Engineer: How does a small helical binder grip a surface where exposed aromatic rings sit among charged side chains and backbone groups that need partners? The target is a thioredoxin family protein from an unclassified Rubrivirga.

Target: MRLVALLLTLAAPPALAQVEWAPLPAALEAAEAQDRPALVYVQAAWCGPCRRLERETFADPAVQDRLRRFTRARLTVDDRDRQHRVDAWRLSEAEWAAHYGAEATPTLVFLAPDGTVLGRQFGFLPSSGLLPILDTALAAAAPAPPEGETRR

Starting binder, 91 residues: DEERRDRIKRLKKNLYYVKQRMKYVKKMLKKKKHHDDDDDDDDEAASPPPADDISNKWFIIFLRKLSLEQLEELLEELEEQKAETIELLRQ

Modelled complex:
Amino acid sequence: MRLVALLLTLAAPPALAQVEWAPLPAALEAAEAQDRPALVYVQAAWCGPCRRLERETFADPAVQDRLRRFTRARLTVDDRDRQHRVDAWRLSEAEWAAHYGAEATPTLVFLAPDGTVLGRQFGFLPSSGLLPILDTALAAAAPAPPEGETRR
Amino acid sequence: DEERRDRIKRLKKNLYYVKQRMKYVKKMLKKKKHHDDDDDDDDEAASPPPADDISNKWFIIFLRKLSLEQLEELLEELEEQKAETIELLRQ
């Protein structure tokens, strides 16, 4: 004789949509393997504009739609302890941030699938400011028409 | 302490970049408010920085697309960022 257990699905509170960040090597490997651009977000815990960017701008669904088109890594600008190996180089997060020229926070670094730096964006922007920059970076990552044979 | 000195160094760099951004926004605001008197400012604003300059390439392109009202809002946000950075430097 079975007890009729009403399977109450425990109603989890609705999850807040959050941007997912991977370790730098995983994001770069995925970008190359999937032929997708990468985004490297450089921040620090003491950075008020970073918290505002995350709370307000990264929470916007339109921004999140654009961000999903990048592989995504986060670096702490002054973390000299946590290290990542990319190819033959093992550098701390502070050293990777310096390698990308991201010395201030917040900074978004946009990379082509092969790791070439496409551009950087410093500072807090609301969604209306960040959306066109994300679209510009996605356009810059798109393959160029094949005209390389006419170059000297 | 070493951590405090490094944080101060980073905050000073943030303050430097915020101030530079405010200068670009103020210049663009002045240009748009006085458009009747100035005929030759377009060439100066058209020179993008090199691609490896972290602060400027896409920011300048973005500023050119903003309306006057949007530029004023951006300046207010930058003033808030500046004030927060100065407050952190005082702690």

Analyst: Its helix 1 runs past the target's Trp46, Glu103 and Phe122, helix 3 covers a hydrophobic patch around Ile133, and helix 4 reaches Arg52. All structures and binding effects here are computed estimates, not measurements.

Engineer: Does K13E give the target a stronger partner than the starting design?

Analyst: No, a weaker one is predicted. The binder's Lys13, in helix 1, forms a salt bridge with the target's Glu103. Glutamate loses it and touches Ala104 instead, probably avoiding the like charge.

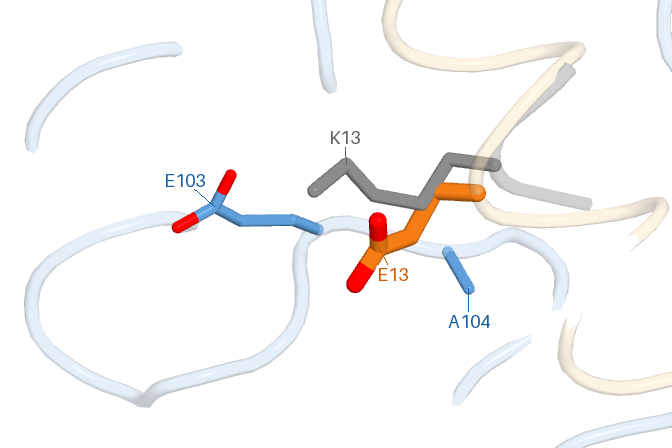
K13E near the target's Glu103 and Ala104, with the old side chain gray, the new one orange and target residues blue. Dashes in these pictures mark polar contacts in a single prediction; the discussion ignores those that don't recur across predictions.

Engineer: True or false: R21K costs the binder some binding.

Analyst: False; predicted binding is retained. Like arginine, lysine at this helix 1 position lies against the target's Phe122 and hydrogen-bonds to its backbone. The binder's Asn14 also gains contact with Phe122.

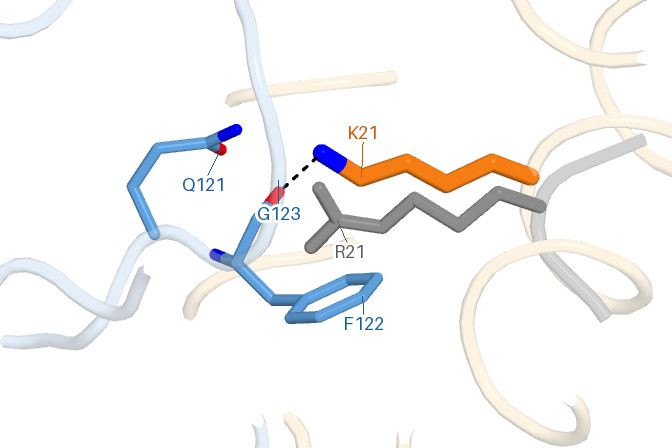
R21K beside the target's Gln121, Phe122 and Gly123.

Engineer: Explain what R7M does to binding.

Analyst: It leaves predicted binding about unchanged. Both side chains rest on the target's Trp46 from helix 1, so that contact seems not to need a charge.

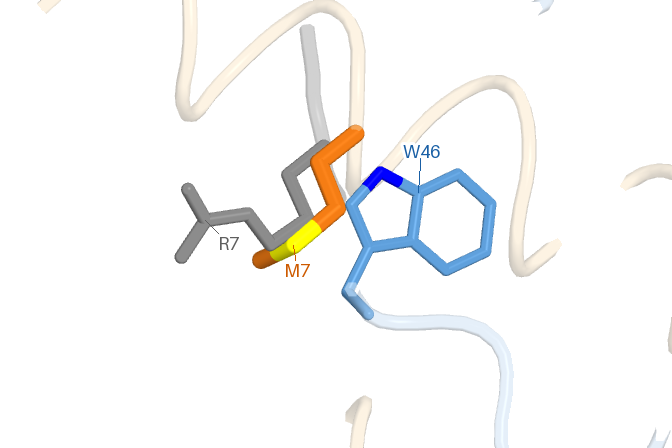
R7M beside the target's Trp46.

Engineer: Verdict on V18I?

Analyst: Neutral, as modelled. Isoleucine meets the target's Phe122 from helix 1 just as valine does, and the extra carbon brings no evident benefit.

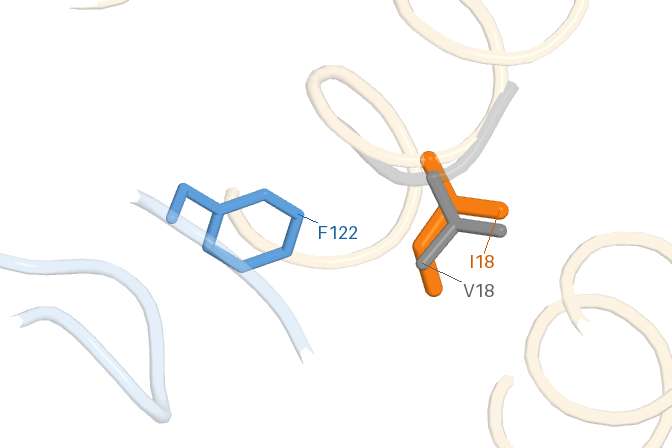
V18I beside the target's Phe122.

Engineer: What's the verdict on N14F with D52H?

Analyst: Unfavourable, with far weaker predicted binding. The binder's Asn14, in helix 1, nestles against the target's Ala104 and Thr105, hydrogen-bonding to Thr105's backbone and side chain. The binder's Asp52, in a loop, only grazes the target's Arg120. The variant cannot be placed reliably. I suspect the loss of asparagine's bonds, though this trial cannot separate the changes.

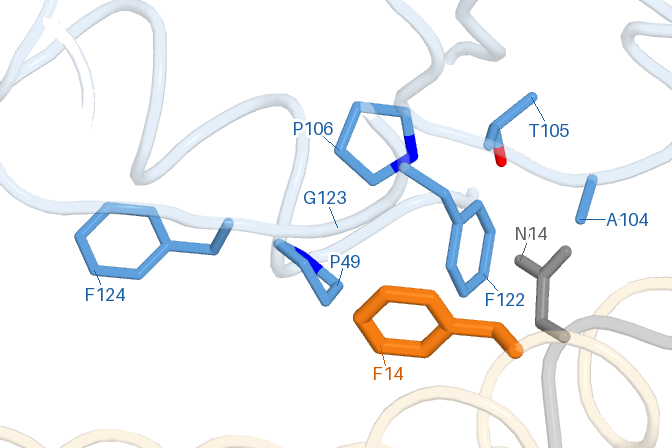
N14F amid target residues including Ala104, Thr105 and Phe122.

Engineer: Will the target be bound less tightly after L11P with R21K?

Analyst: Yes, far less tightly in the prediction, with no dependable binding arrangement. R21K alone is tolerated, which points to L11P. The binder's Leu11 leans on the target's Trp46, and proline, lacking a backbone NH, probably disrupts helix 1.

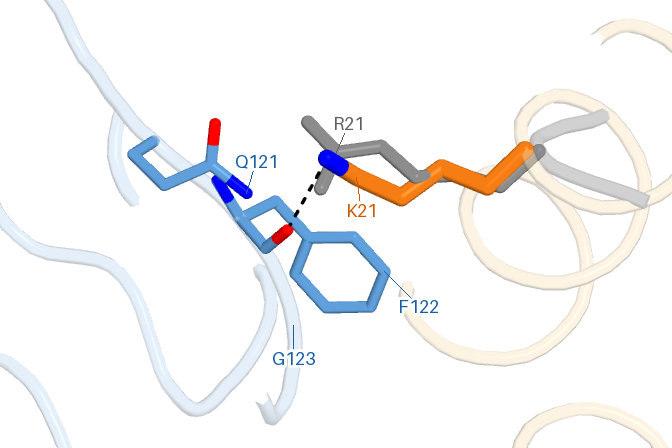
R21K with the target's Gln121, Phe122 and Gly123.

Engineer: Does N14L alone make a stronger partner?

Analyst: No, a far weaker one is predicted, and its placement is uncertain. Leucine is close to asparagine in size, but its side chain cannot hydrogen-bond to the target's Thr105. That suggests polarity matters here.

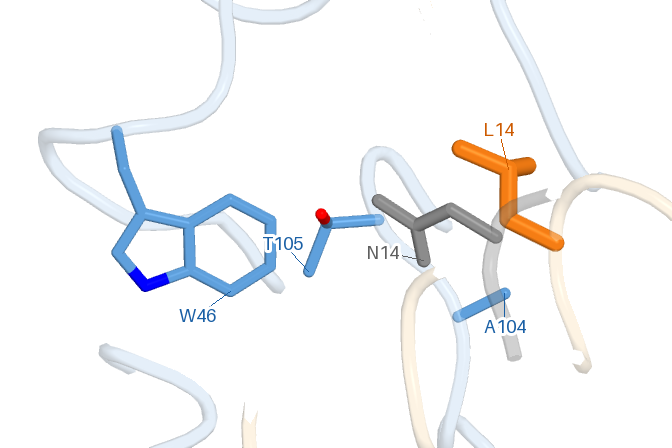
N14L near the target's Trp46, Ala104 and Thr105.

Engineer: True or false: Y17M sacrifices binding.

Analyst: False; modelled binding holds. Methionine keeps tyrosine's contacts from helix 1 to the target's Ala104 and Phe122, so a ring seems optional. The binder's Arg21 loses its hydrogen bond to the Phe122 backbone without apparent cost.

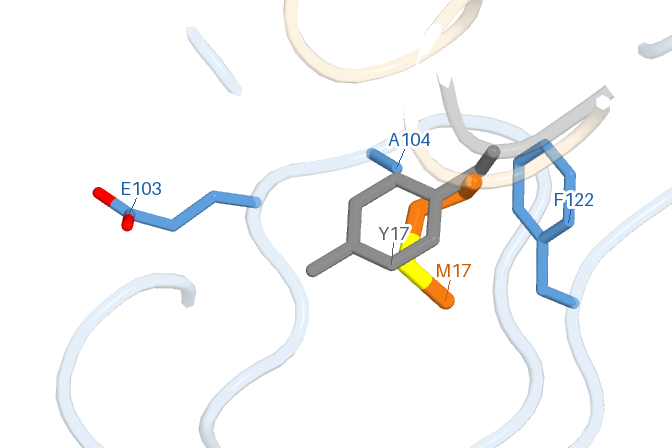
Y17M near the target's Glu103, Ala104 and Phe122.

Engineer: Explain what R7I with N14Q does.

Analyst: It greatly impairs predicted binding, leaving no trustworthy picture of the contacts at the target's Trp46 or Thr105. Glutamine keeps the amide but is a carbon longer, which may spoil the hydrogen-bond geometry. Isoleucine at binder position 7 could also contribute.

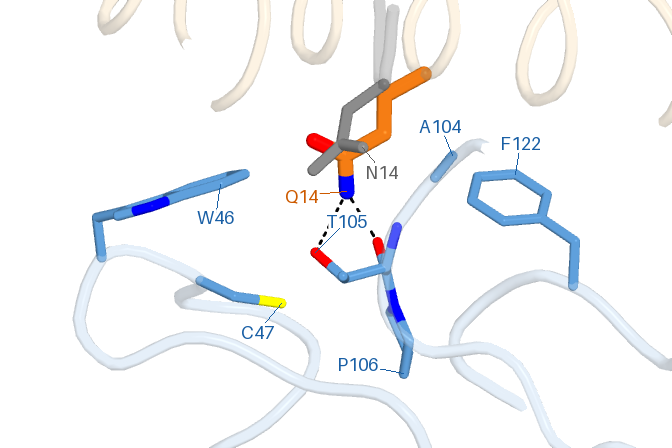
N14Q among target residues including Trp46, Ala104 and Thr105.

Engineer: Verdict on L11V?

Analyst: Neutral in the prediction. The smaller valine still reaches the target's Trp46, although the binder's Arg21 again drops its hydrogen bond. No change so far is kept, so the starting design remains the current lead.

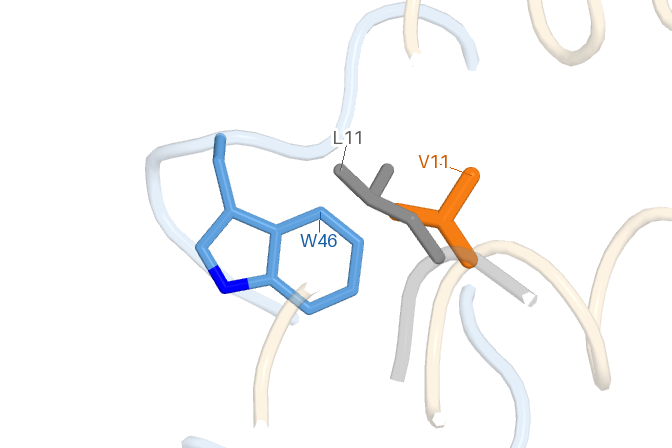
L11V beside the target's Trp46.

Engineer: What's the verdict on R10Y?

Analyst: Favourable: predicted binding improves, and this becomes the current lead. The binder's Arg10, in helix 1, touches the target's Trp46 and Val77. Tyrosine keeps those, adds Asp78 and Glu103, and hydrogen-bonds to Arg80 and the Val77 backbone. A ring tipped with a hydroxyl plausibly suits this mixed surface.

That apparently outweighs some costs: the binder's Glu2 loses its salt bridge to the target's Arg80, its Lys9 comes near that same positive charge, and its Arg21 loses the hydrogen bond.

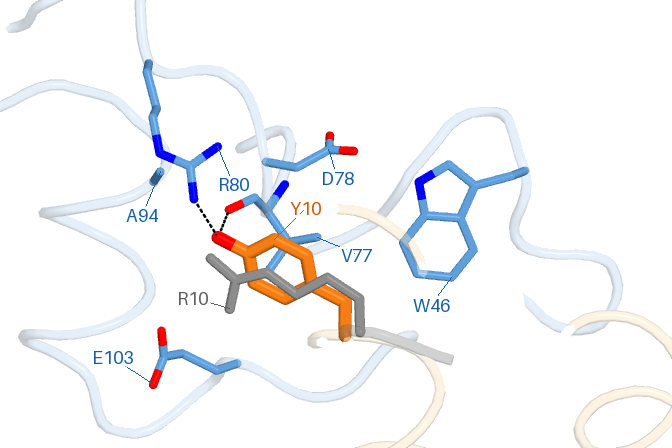
R10Y among target residues including Trp46, Val77, Asp78, Arg80 and Glu103.

Engineer: Will the target be bound less tightly after adding R7W and K13Y?

Analyst: Yes, less tightly than by the current lead, as computed. Tryptophan retains contact with the target's Trp46, while tyrosine touches Glu103 but cannot form lysine's salt bridge. That echoes K13E, although R7W may share the blame.

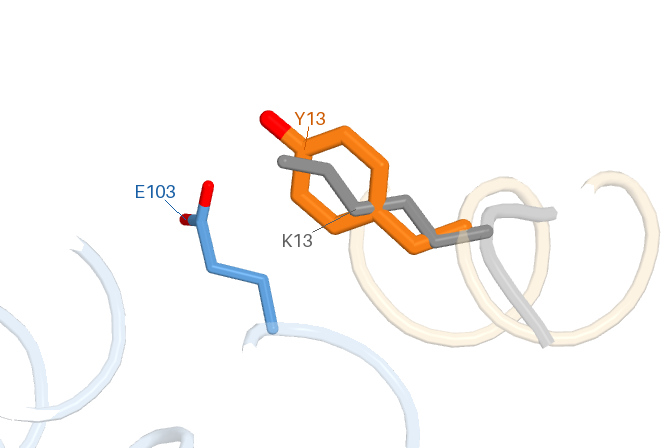
K13Y beside the target's Glu103.

Engineer: Does I60F give the target a stronger partner than the current lead?

Analyst: No, an equivalent one is predicted. Neither side chain at this helix 3 position makes lasting contact with the target. Elsewhere, the binder's Arg21 regains its hydrogen bond, and its Glu84 meets the target's Gly48 as its Gln81 leaves Pro49.

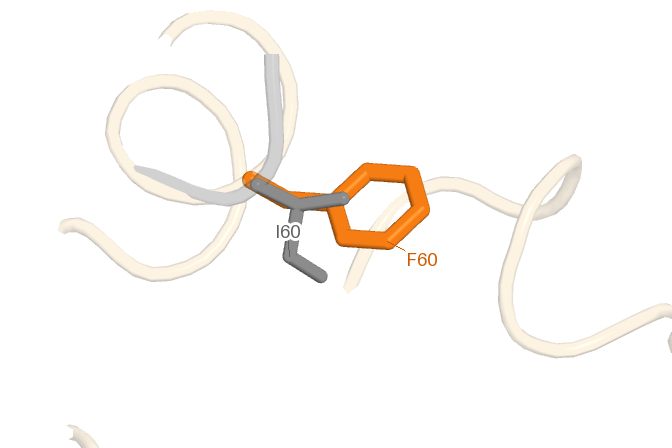
I60F, with no target residue close enough to draw.

Engineer: True or false: R21Y with D53Y costs binding.

Analyst: False; expected binding is about the same. The binder's Tyr21 still lies against the target's Phe122. In helix 3, replacing Asp53 removes a salt bridge to the target's Arg120, and the binder's Ser55 loses touch with it too. These contacts seem dispensable, unless the changes offset each other.

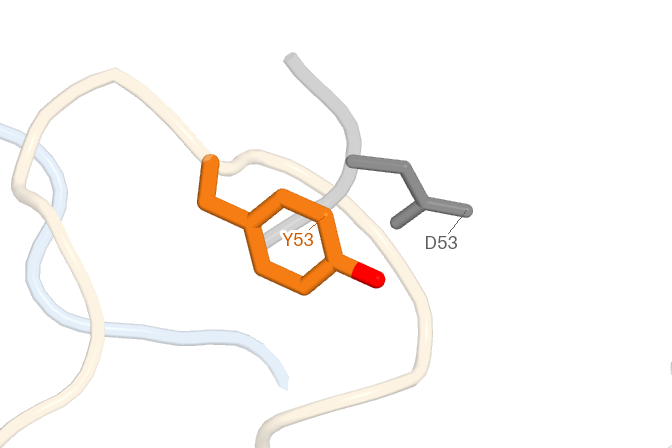
D53Y, with the old binder laid onto the new pose and no target residue close enough to draw.

Engineer: Explain what F62W does.

Analyst: It leaves modelled binding essentially unchanged. The binder's Phe62, in helix 3, contacts the target's Leu125, Gly129 and Ile133, and the larger tryptophan loses Ile133. The binder's Lys9 gains a salt bridge to the target's Glu103 and its Arg21 recovers the hydrogen bond, with no net advantage.

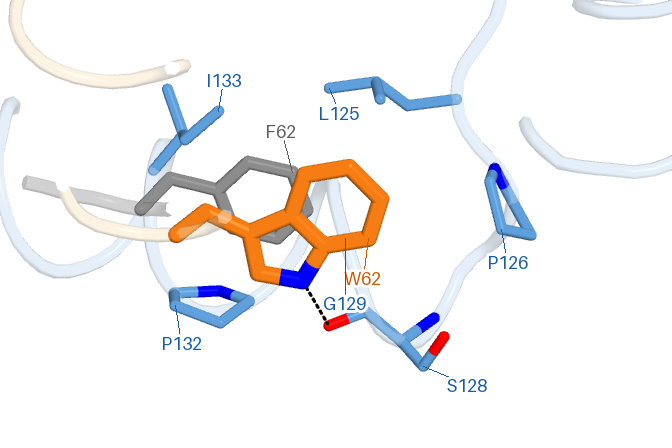
F62W near target residues including Leu125, Gly129 and Ile133.

Engineer: Verdict on V18Y with F62G?

Analyst: Beneficial, with a large predicted gain, so both are kept. The binder's Tyr18 gives up valine's contact with the target's Phe122 and only brushes Pro49 and Thr105. Its Gly62 just skims Gly129, Pro132 and Ile133.

Elsewhere, the binder's Phe59 gains a backbone hydrogen bond to the target's Gln121, the Lys9 bridge to Glu103 forms, and Arg21 bonds to the Phe122 backbone again. The binder's Trp58 and Glu77 lose contact with the target's Leu118 and Phe124, respectively. The new side chains' own contacts don't explain the gain. Removing the ring may let helix 3 settle differently, but neither change is tested alone.

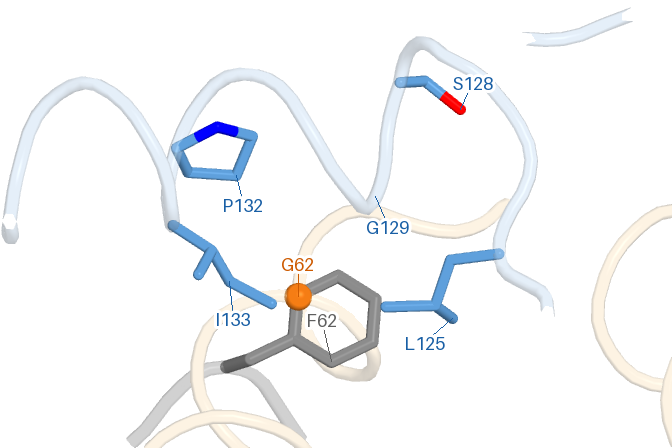
F62G near target residues including Gly129, Pro132 and Ile133.

Engineer: Which design comes out best?

Analyst: The one carrying R10Y, V18Y and F62G. It is predicted to bind far better than the start, with a confidently modelled interface.

Final binder: DEERRDRIKYLKKNLYYYKQRMKYVKKMLKKKKHHDDDDDDDDEAASPPPADDISNKWFIIGLRKLSLEQLEELLEELEEQKAETIELLRQ

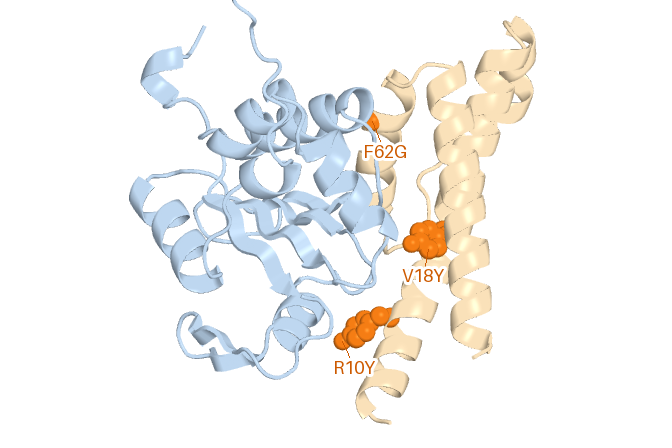
The final complex, with the target pale blue, the binder pale orange and side chains that differ from the start as orange spheres.

Engineer: So what does this target want from a binder?

Analyst: On helix 1, the predictions favour Asn14 bonding to the target's Thr105, Tyr10 spanning Trp46 and Val77, and a positive charge at position 13 facing Glu103. Binder positions 7 and 11, against Trp46, and 17 and 21, against Phe122, tolerate some other side chains with nonpolar surface.

Further along, they favour Gly62 paired with Tyr18. In that design, the binder's Trp58 covers the target's Phe110, Ile133, Thr136 and Ala137, its Phe59 meets Gln121 and Leu125, and its Glu77 pairs with Arg52, though no trial changes those three binder residues. The predictions argue against replacing Asn14, removing the positive charge at 13, or putting proline in the middle of helix 1.